The starting design is a 63-residue minibinder that lays two helices and their connecting loop against a mostly helical face of its target, a BON domain-containing protein from the Parcubacteria group. All structures and binding outcomes here come from computation, not measurement.

Target sequence: MPQESQLADKIIRDQELIIGPVAWEQAQKVTGLRINIQSHEVDIEGDARDVLERLVAQYEKLFGKASREVCRDAVRPLLSQVPESDVPAVLR

Starting binder sequence: MTKEEEMERYLRNAIEFLLTTAKEAGFSDKEIKEEIDGFLKIAKKYIEKNGVSFDEVLKKVLQ

The two are predicted to dock like this:
């Protein structure tokens, strides 16, 4: 799994711990995020920074700024593995 | 494990996760309450979709 797709995967799975299966339903609404429903495999198509930013916004719209912090915590251990150009400011 | 026990474990763990995250991020008590209230609306829908009473599960979690 590409490094930027690992960020999306970790975000979705950590959100799932809080909001259950809705985490995947919300992720499917994000253009540029390709999800295999059966395997829960995640791929980013297009600009990774933009896709990741929109993924975070999707969850924040659902239950507020604490959801944003969940996303930040999710990716924090992975950020050293991903080029800065692929990481939106909201995840720093 | 019954579906009720499964939902209780889920709700307890989710609340603890959200509280820990918000406190570490420096949220005020008021901000934490607002985030928990918003989360509980989502959790209610999920728990009841599984055929379990949200009120009964929440009651047990808050004991």
């Amino acid at each position: 799994m590409p490094q930027e797709s690992q960020l999306a995967d970790k975000i979705i799975r950590d959100q799932e711990l809080i909001i259950g299966p809705v985490a995947w339903e919300q992720a499917q609404k994000v253009t540029g995020l390709r999800i295999n429903i059966q395997s829960h495999e995640v791929d980013i198509e297009g600009d990774a920074r933009d896709v990741l930013e929109r993924l975070v916004a999707q969850y924040e719209k659902l239950f507020g700024k604490a959801s944003r912090e969940v996303c930040r915590d999710a990716v924090r251990p992975l950020l050293s593995q991903v080029p800065e150009s692929d990481v939106p400011a909201v995840l720093r | 494990m019954t579906k009720e026990e499964e939902m209780e474990r889920y709700l307890r763990n989710a609340i603890e996760f959200l509280l820990t995250t918000a406190k570490e991020a420096g949220f005020s008590d008021k901000e934490i309450k607002e985030e928990i209230d918003g989360f509980l609306k989502i959790a209610k829908k999920y728990i009841e979709k599984n055929g379990v009473s949200f009120d009964e599960v929440l009651k047990k979690v808050l004991q």

On the binder's first helix, Tyr10, Ala14 and Phe17 gather around target Ile18, while Thr21 and Ala25 meet target Glu69. The binder's loop places Phe27 over target Lys65, Ala66 and Glu69. On its second helix, Glu35 hydrogen-bonds to the target backbone, Ile42 rests on target Ile19, Leu62 and Phe63, and Tyr46 covers target Gly20 and Pro21. Each mutant is made from, and compared with, the best binder so far, called the incumbent.

Problem: Does the Y10W+F17K+E35D mutant outperform the starting design at binding?

Solution: No, it is predicted to underperform badly. In the starting binder, Tyr10 hydrogen-bonds to the backbone of target Ile18, Phe17 covers target Leu17 and Ile18, and Glu35 bonds to the backbone of target Lys65 and Ala66. The mutant cannot be placed reliably, and no single mutation can be blamed.

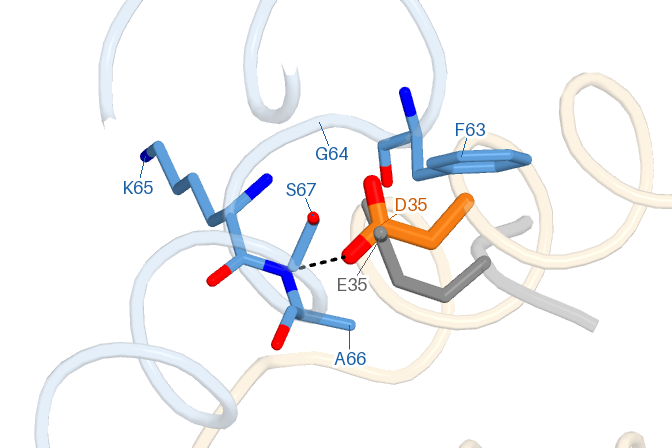
E35D, with the old side chain in gray, the new one in orange, and target Phe63 through Ser67 in blue. Only one of the repeated predictions is pictured each time, with dashes for its possible hydrogen bonds; the discussion ignores those that don't recur across predictions.

Problem: If the incumbent acquires Y10M+F27E, which direction would binding move?

Solution: Steeply downward, by prediction, with no dependable pose. Methionine lacks the hydroxyl of binder Tyr10, and glutamate in the loop replaces an aromatic ring with a negative charge near target Glu69. Lost contacts and repulsion are both plausible causes.

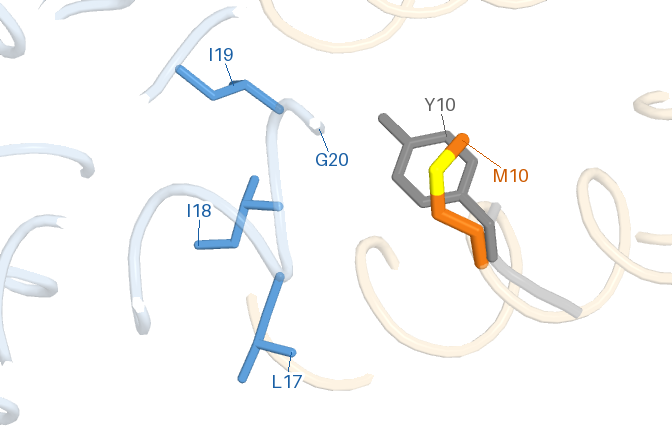
Y10M, overlaid on the incumbent's pose, beside target Leu17 through Gly20.

Problem: Will E24D+F39L let the binder engage the target more strongly?

Solution: No, it is expected to engage far less strongly. Aspartate keeps the negative charge that binder Glu24 holds near target Asp73, while leucine removes a second-helix ring that touches target Ile18. The mutant's placement is uncertain, so contacts cannot explain why such mild changes cost so much.

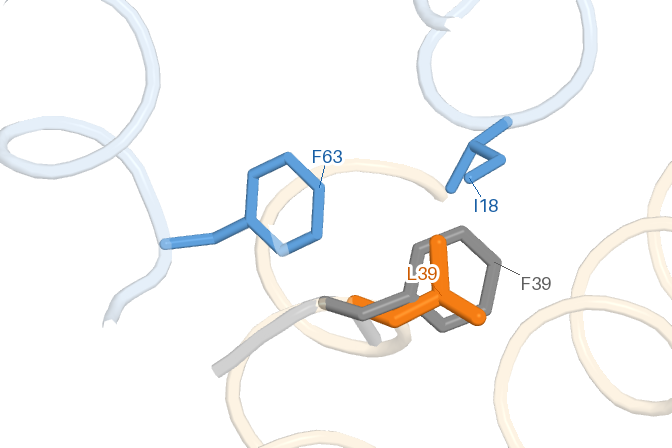
F39L, overlaid on the incumbent's pose, with target Ile18 and Phe63.

Problem: Does F17K+E35D outperform the incumbent?

Solution: No, its computed binding is much worse. Binder Lys17 keeps contact with target Ile18 but not Leu17. The shorter binder Asp35 retains the backbone bond to target Ala66 and loses the one to Lys65. New packing by binder Leu18 and Phe39 does not compensate. The pair is thus harmful without Y10W, though each mutation's share is unknown.

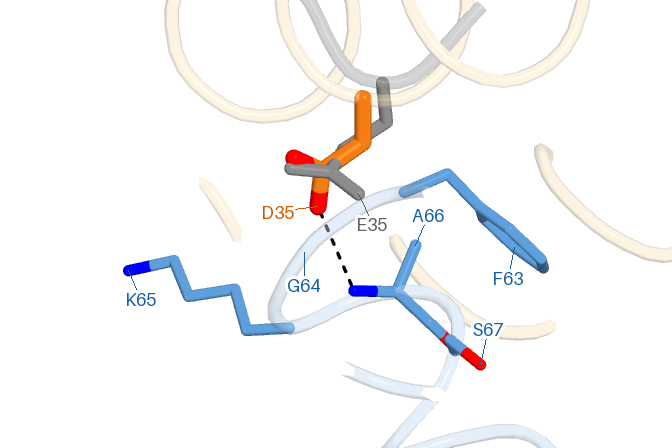
E35D beside target Gly64, Lys65 and Ala66.

Problem: Suppose the incumbent acquires T21I. Which way would binding move?

Solution: Upward, the prediction says. On the binder's first helix, Thr21 lies against target Glu69 and Val70; isoleucine keeps those neighbors and also reaches Asp73. It branches like threonine but is larger and nonpolar, which probably suits the valine and the carbon portions of the acidic side chains. T21I is carried forward.

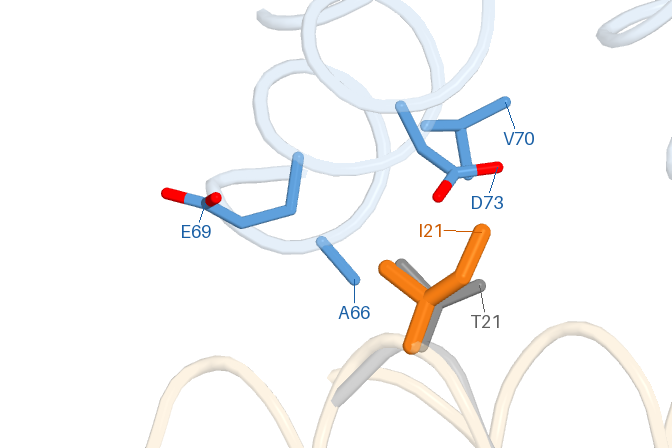
T21I among target Ala66, Glu69, Val70 and Asp73.

Problem: Will A14Y+I42L give the binder a stronger hold?

Solution: No, the modelled hold is far weaker, and no clear pose emerges. Binder Ala14 sits against target Ile18, where tyrosine may not fit. Leucine also reshapes the second-helix side chain that meets target Ile19, Leu62 and Phe63, so either mutation could be responsible.

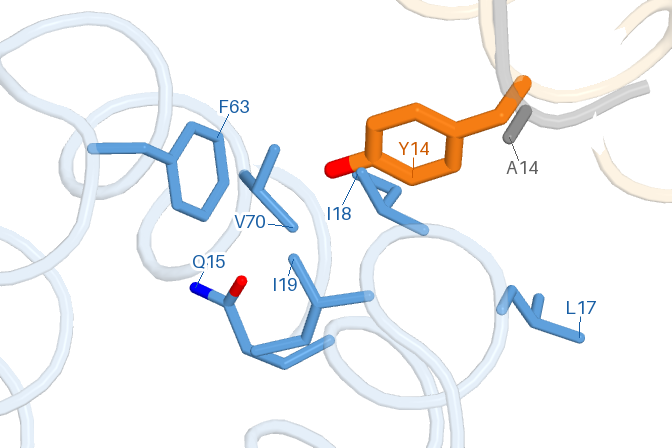
A14Y, superimposed on the incumbent, near target Leu17, Ile18, Ile19 and Phe63.

Problem: Does the L18E+E31W mutant bind better than the incumbent?

Solution: No, it is predicted to bind far worse. Binder Leu18 touches target Phe63, a nonpolar setting where a carboxylate is probably costly, and tryptophan cannot keep the salt bridge from binder Glu31 to target Lys65. How the new side chains sit is unresolved.

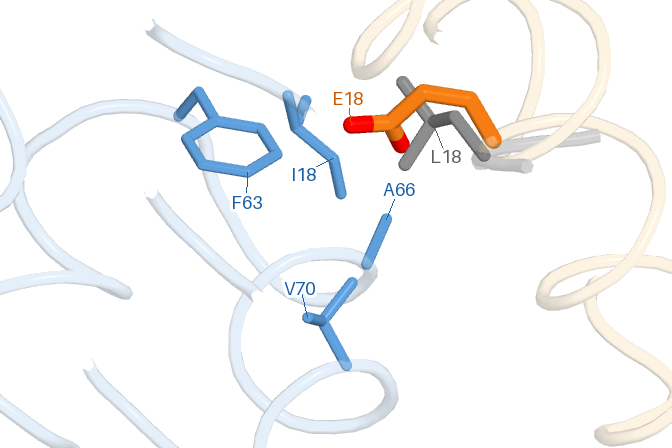
L18E, superimposed on the incumbent, with target Ile18, Phe63, Ala66 and Val70.

Problem: If the incumbent takes on E35M, where does binding go?

Solution: Sharply downward, as computed. In this incumbent, binder Glu35 touches target Gly64 and Ala66 and hydrogen-bonds to the latter's backbone. Methionine keeps only the packing against Ala66. Binder Ile42 also loses target Phe63, although binder Leu18 gains target Ile18. The likely trouble is giving up a hydrogen bond without a better fit in return.

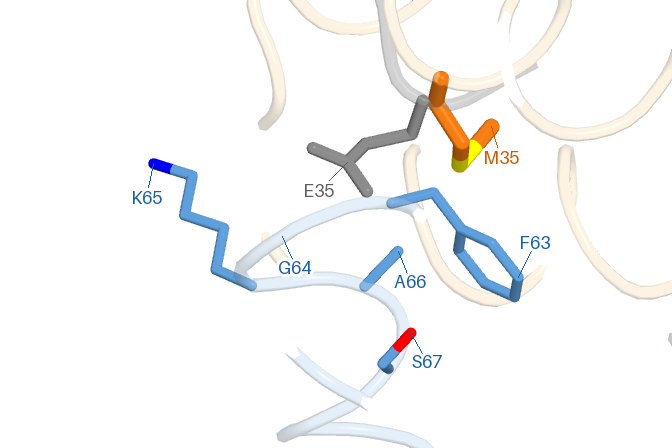
E35M beside target Phe63, Gly64 and Ala66.

Problem: Will A14Y+A25H let the binder engage more strongly?

Solution: No, far less strongly in the prediction, which yields no trustworthy pose. Both mutations put rings in place of small first-helix alanines, one facing target Ile18 and the other target Glu69. Crowding is a reasonable inference, but A14Y again has a companion and cannot be judged alone.

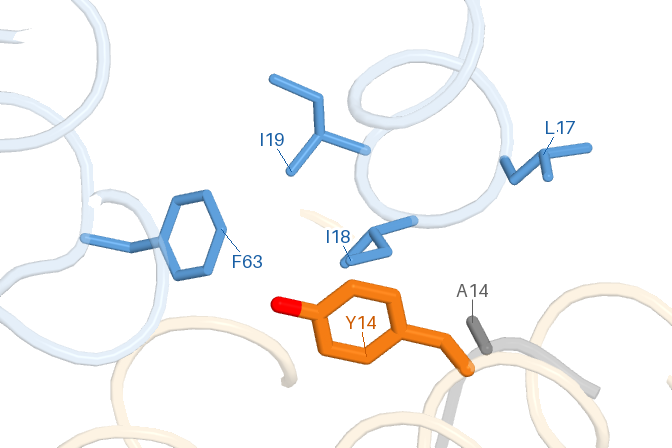
A14Y, set on the incumbent's pose, near target Ile18, Ile19 and Phe63.

Problem: Does F17R+I21F+E35Q outperform the incumbent?

Solution: No, it is expected to fall far short. The binder gives up its ring on target Leu17 and Ile18, presents a bulkier group to target Val70, and neutralizes the carboxylate that bonds to the backbone of target Ala66. Without a reliable pose, these effects cannot be untangled.

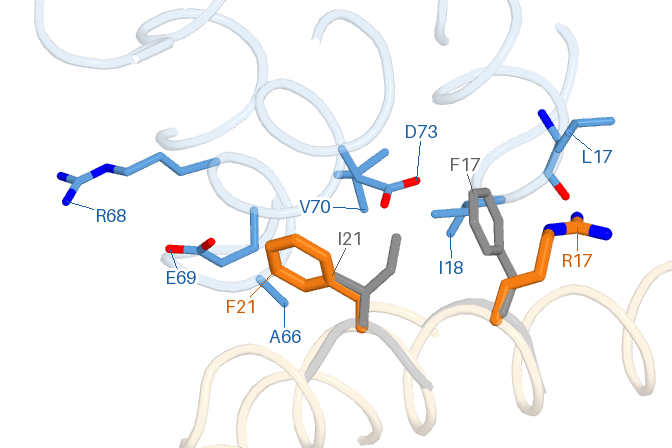
I21F+F17R, set on the incumbent's pose, with target Leu17, Ile18, Glu69, Val70 and Asp73.

Problem: Were the incumbent to acquire F17S+F27I+K49R, which direction would binding move?

Solution: Far downward, by prediction, with the placement left uncertain. The binder loses aromatic rings from target Leu17 and Ile18 and from target Lys65, Ala66 and Glu69. Binder Lys49 only grazes target Glu25, so the ring replacements are the likelier causes, though neither is isolated.

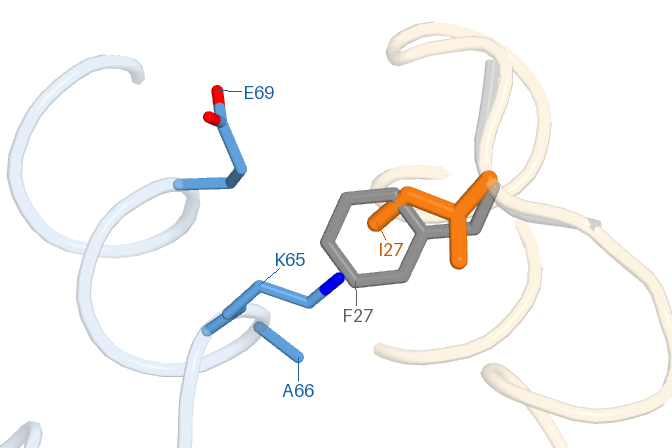
F27I, overlaid on the incumbent's pose, against target Lys65, Ala66 and Glu69.

Problem: Will F17K+T20R strengthen the binder's hold on the target?

Solution: Yes, a stronger hold is predicted. Binder Lys17 preserves phenylalanine's packing against target Leu17 and Ile18, adds contact with target Asp14, and forms salt bridges with Asp14 and Asp73. Binder Arg20 also pairs with target Asp73, whereas threonine has no lasting contact. Positive charge appears to suit these acids, although the credit belongs to the pair. Both mutations join T21I in the incumbent.

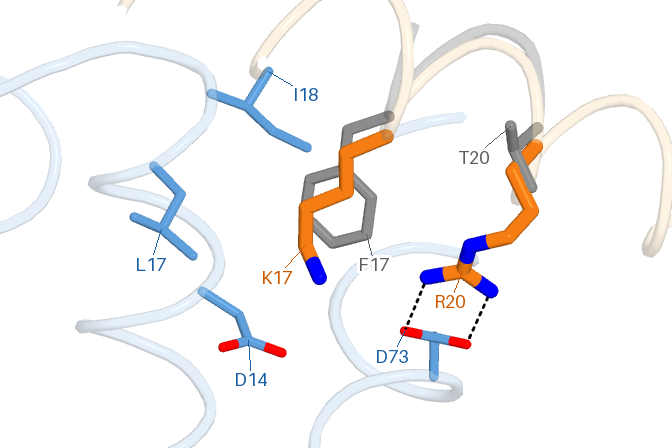
F17K+T20R facing target Asp14, Leu17, Ile18 and Asp73.

Problem: Does the K17Y mutant outperform this incumbent?

Solution: No, it is computed to underperform. Binder Tyr17 makes hydrogen bonds to target Asp14 and Asp73 in place of lysine's salt bridges, and keeps target Ile18 while losing Leu17. A bulky, rigid ring may fit poorly between these acids even when it can bond to them.

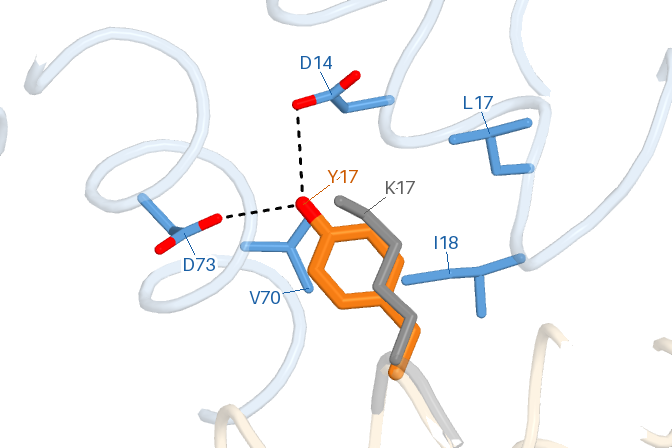
K17Y with target Asp14, Leu17, Ile18 and Asp73.

Problem: If the incumbent acquires A22L+E35I+F39M, which way would binding move?

Solution: Upward, as modelled. On the first helix, binder Leu22 reaches target Ala66, where alanine has no steady partner. Binder Ile35 gives up the backbone hydrogen bond but lies against target Phe63 as well as Ala66. Binder Met39 only brushes target Ile18 and Phe63, and binder Ile42 trades target Leu62 for Val22. Nonpolar packing around Ala66 plausibly outweighs the lost bond, but no mutation can claim the gain alone. All three are carried forward.

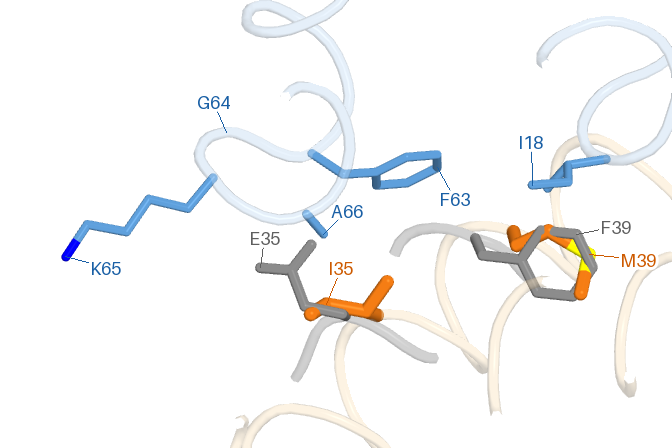
E35I+F39M with target Ile18, Phe63 and Ala66.

Problem: Will I21R let the binder engage the target more strongly?

Solution: No, predicted engagement is far weaker, with no settled pose. Arginine might seem a match for target Glu69 and Asp73, but binder Ile21 also rests on target Val70. This position probably needs a compact side chain that packs, and accommodates a long, charged one poorly.

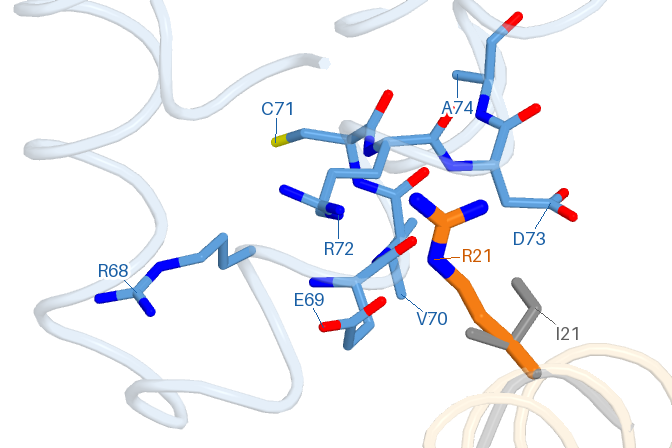
I21R, superimposed on the incumbent, beside target Glu69, Val70 and Asp73.

Problem: Does K17N outperform the incumbent at binding?

Solution: No, the two are predicted to perform alike, and the binder keeps Lys17. Asparagine makes no persistent contact, forfeiting lysine's packing and its salt bridges to target Asp14 and Asp73. The contacts do not explain the tie, which suggests that those bridges are dispensable here.

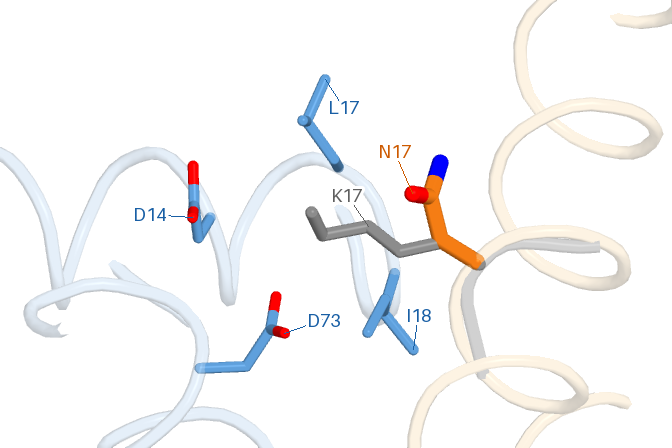
K17N near target Asp14, Leu17, Ile18 and Asp73.

Problem: Suppose the incumbent acquires A14I+R20N+E24L. Where does binding go?

Solution: A long way down, in the prediction. Binder Ile14, though larger than alanine, only skims target Ile18. Binder Asn20 loses the salt bridge to target Asp73, and binder Leu24 removes a like charge near that acid but gains no contact. Elsewhere, binder Tyr10 loses its backbone hydrogen bond and binder Lys17 leaves target Asp14. New contacts from binder Asn13 to target Leu17 and binder Met39 to target Phe63 do not compensate. Bulk at position 14 may displace the first helix, though the missing arginine could matter too.

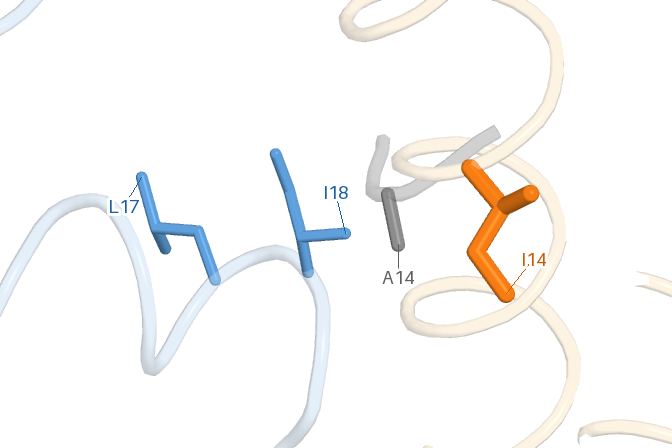
A14I beside target Leu17 and Ile18.

Problem: Will K17R+L18V+G38S let the binder engage more strongly?

Solution: No, about as strongly, as computed. Binder Arg17 reproduces lysine's salt bridges to target Asp14 and Asp73, and binder Val18 touches target Ile18 as leucine does. Binder Ser38 meets target Phe63 more fully than glycine, while binder Met39 settles against target Ile18 and Phe63. The added packing brings no net gain, so these mutations are not kept.

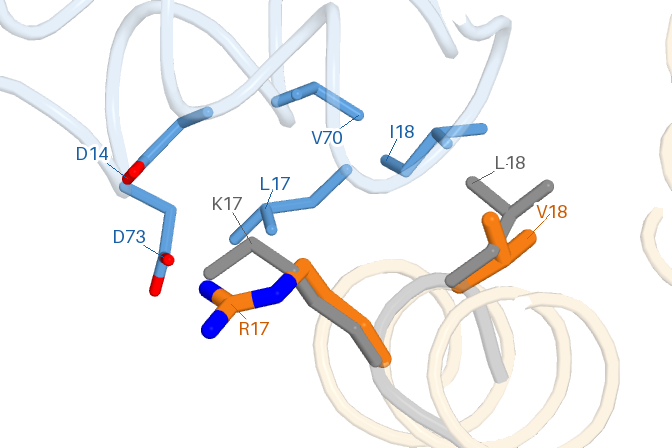
K17R+L18V with target Asp14, Leu17, Ile18, Val70 and Asp73.

The best design overall carries F17K+T20R+T21I+A22L+E35I+F39M. It is predicted to bind far better than the start, and its interface is modelled with confidence.

Final binder sequence: MTKEEEMERYLRNAIEKLLRILKEAGFSDKEIKEIIDGMLKIAKKYIEKNGVSFDEVLKKVLQ

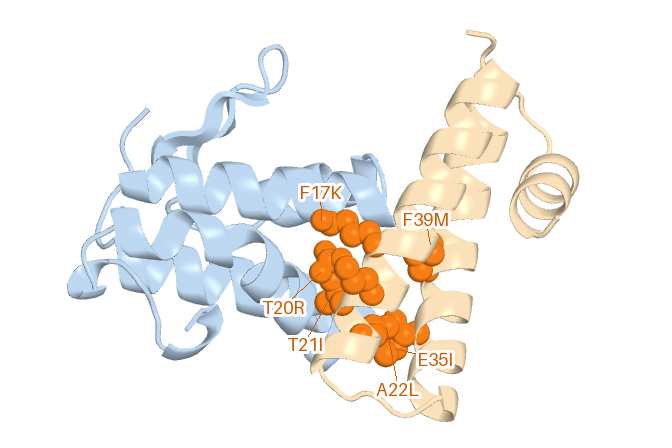
The final complex, with the target in pale blue, the binder in pale orange, and side chains that differ from the start as orange spheres.

The predictions favor a binder that covers target Ile18, Phe63, Ala66 and Val70 with well-fitted nonpolar side chains. On the binder, that means a small alanine at 14, leucine or valine at 18, and isoleucine at 21, the only gain traced to a single mutation. Binder Leu22, Ile35 and Met39 are favored as a set. Binder Tyr10, with its hydrogen bond to the target backbone, Phe27 in the loop, and Ile42 and Tyr46 on the second helix complete the interface, though none is tested alone.

Beside target Asp14 and Asp73, the predictions favor the binder's positively charged Lys17 and Arg20 together. Position 17 also tolerates arginine or asparagine, but does less well with tyrosine. The clearest things to avoid are arginine at 21 and a lone change from glutamate to methionine at 35. Combined mutants also caution, less conclusively, against bulk at 14, negative charge at 18, and removing the rings at 10 and 27.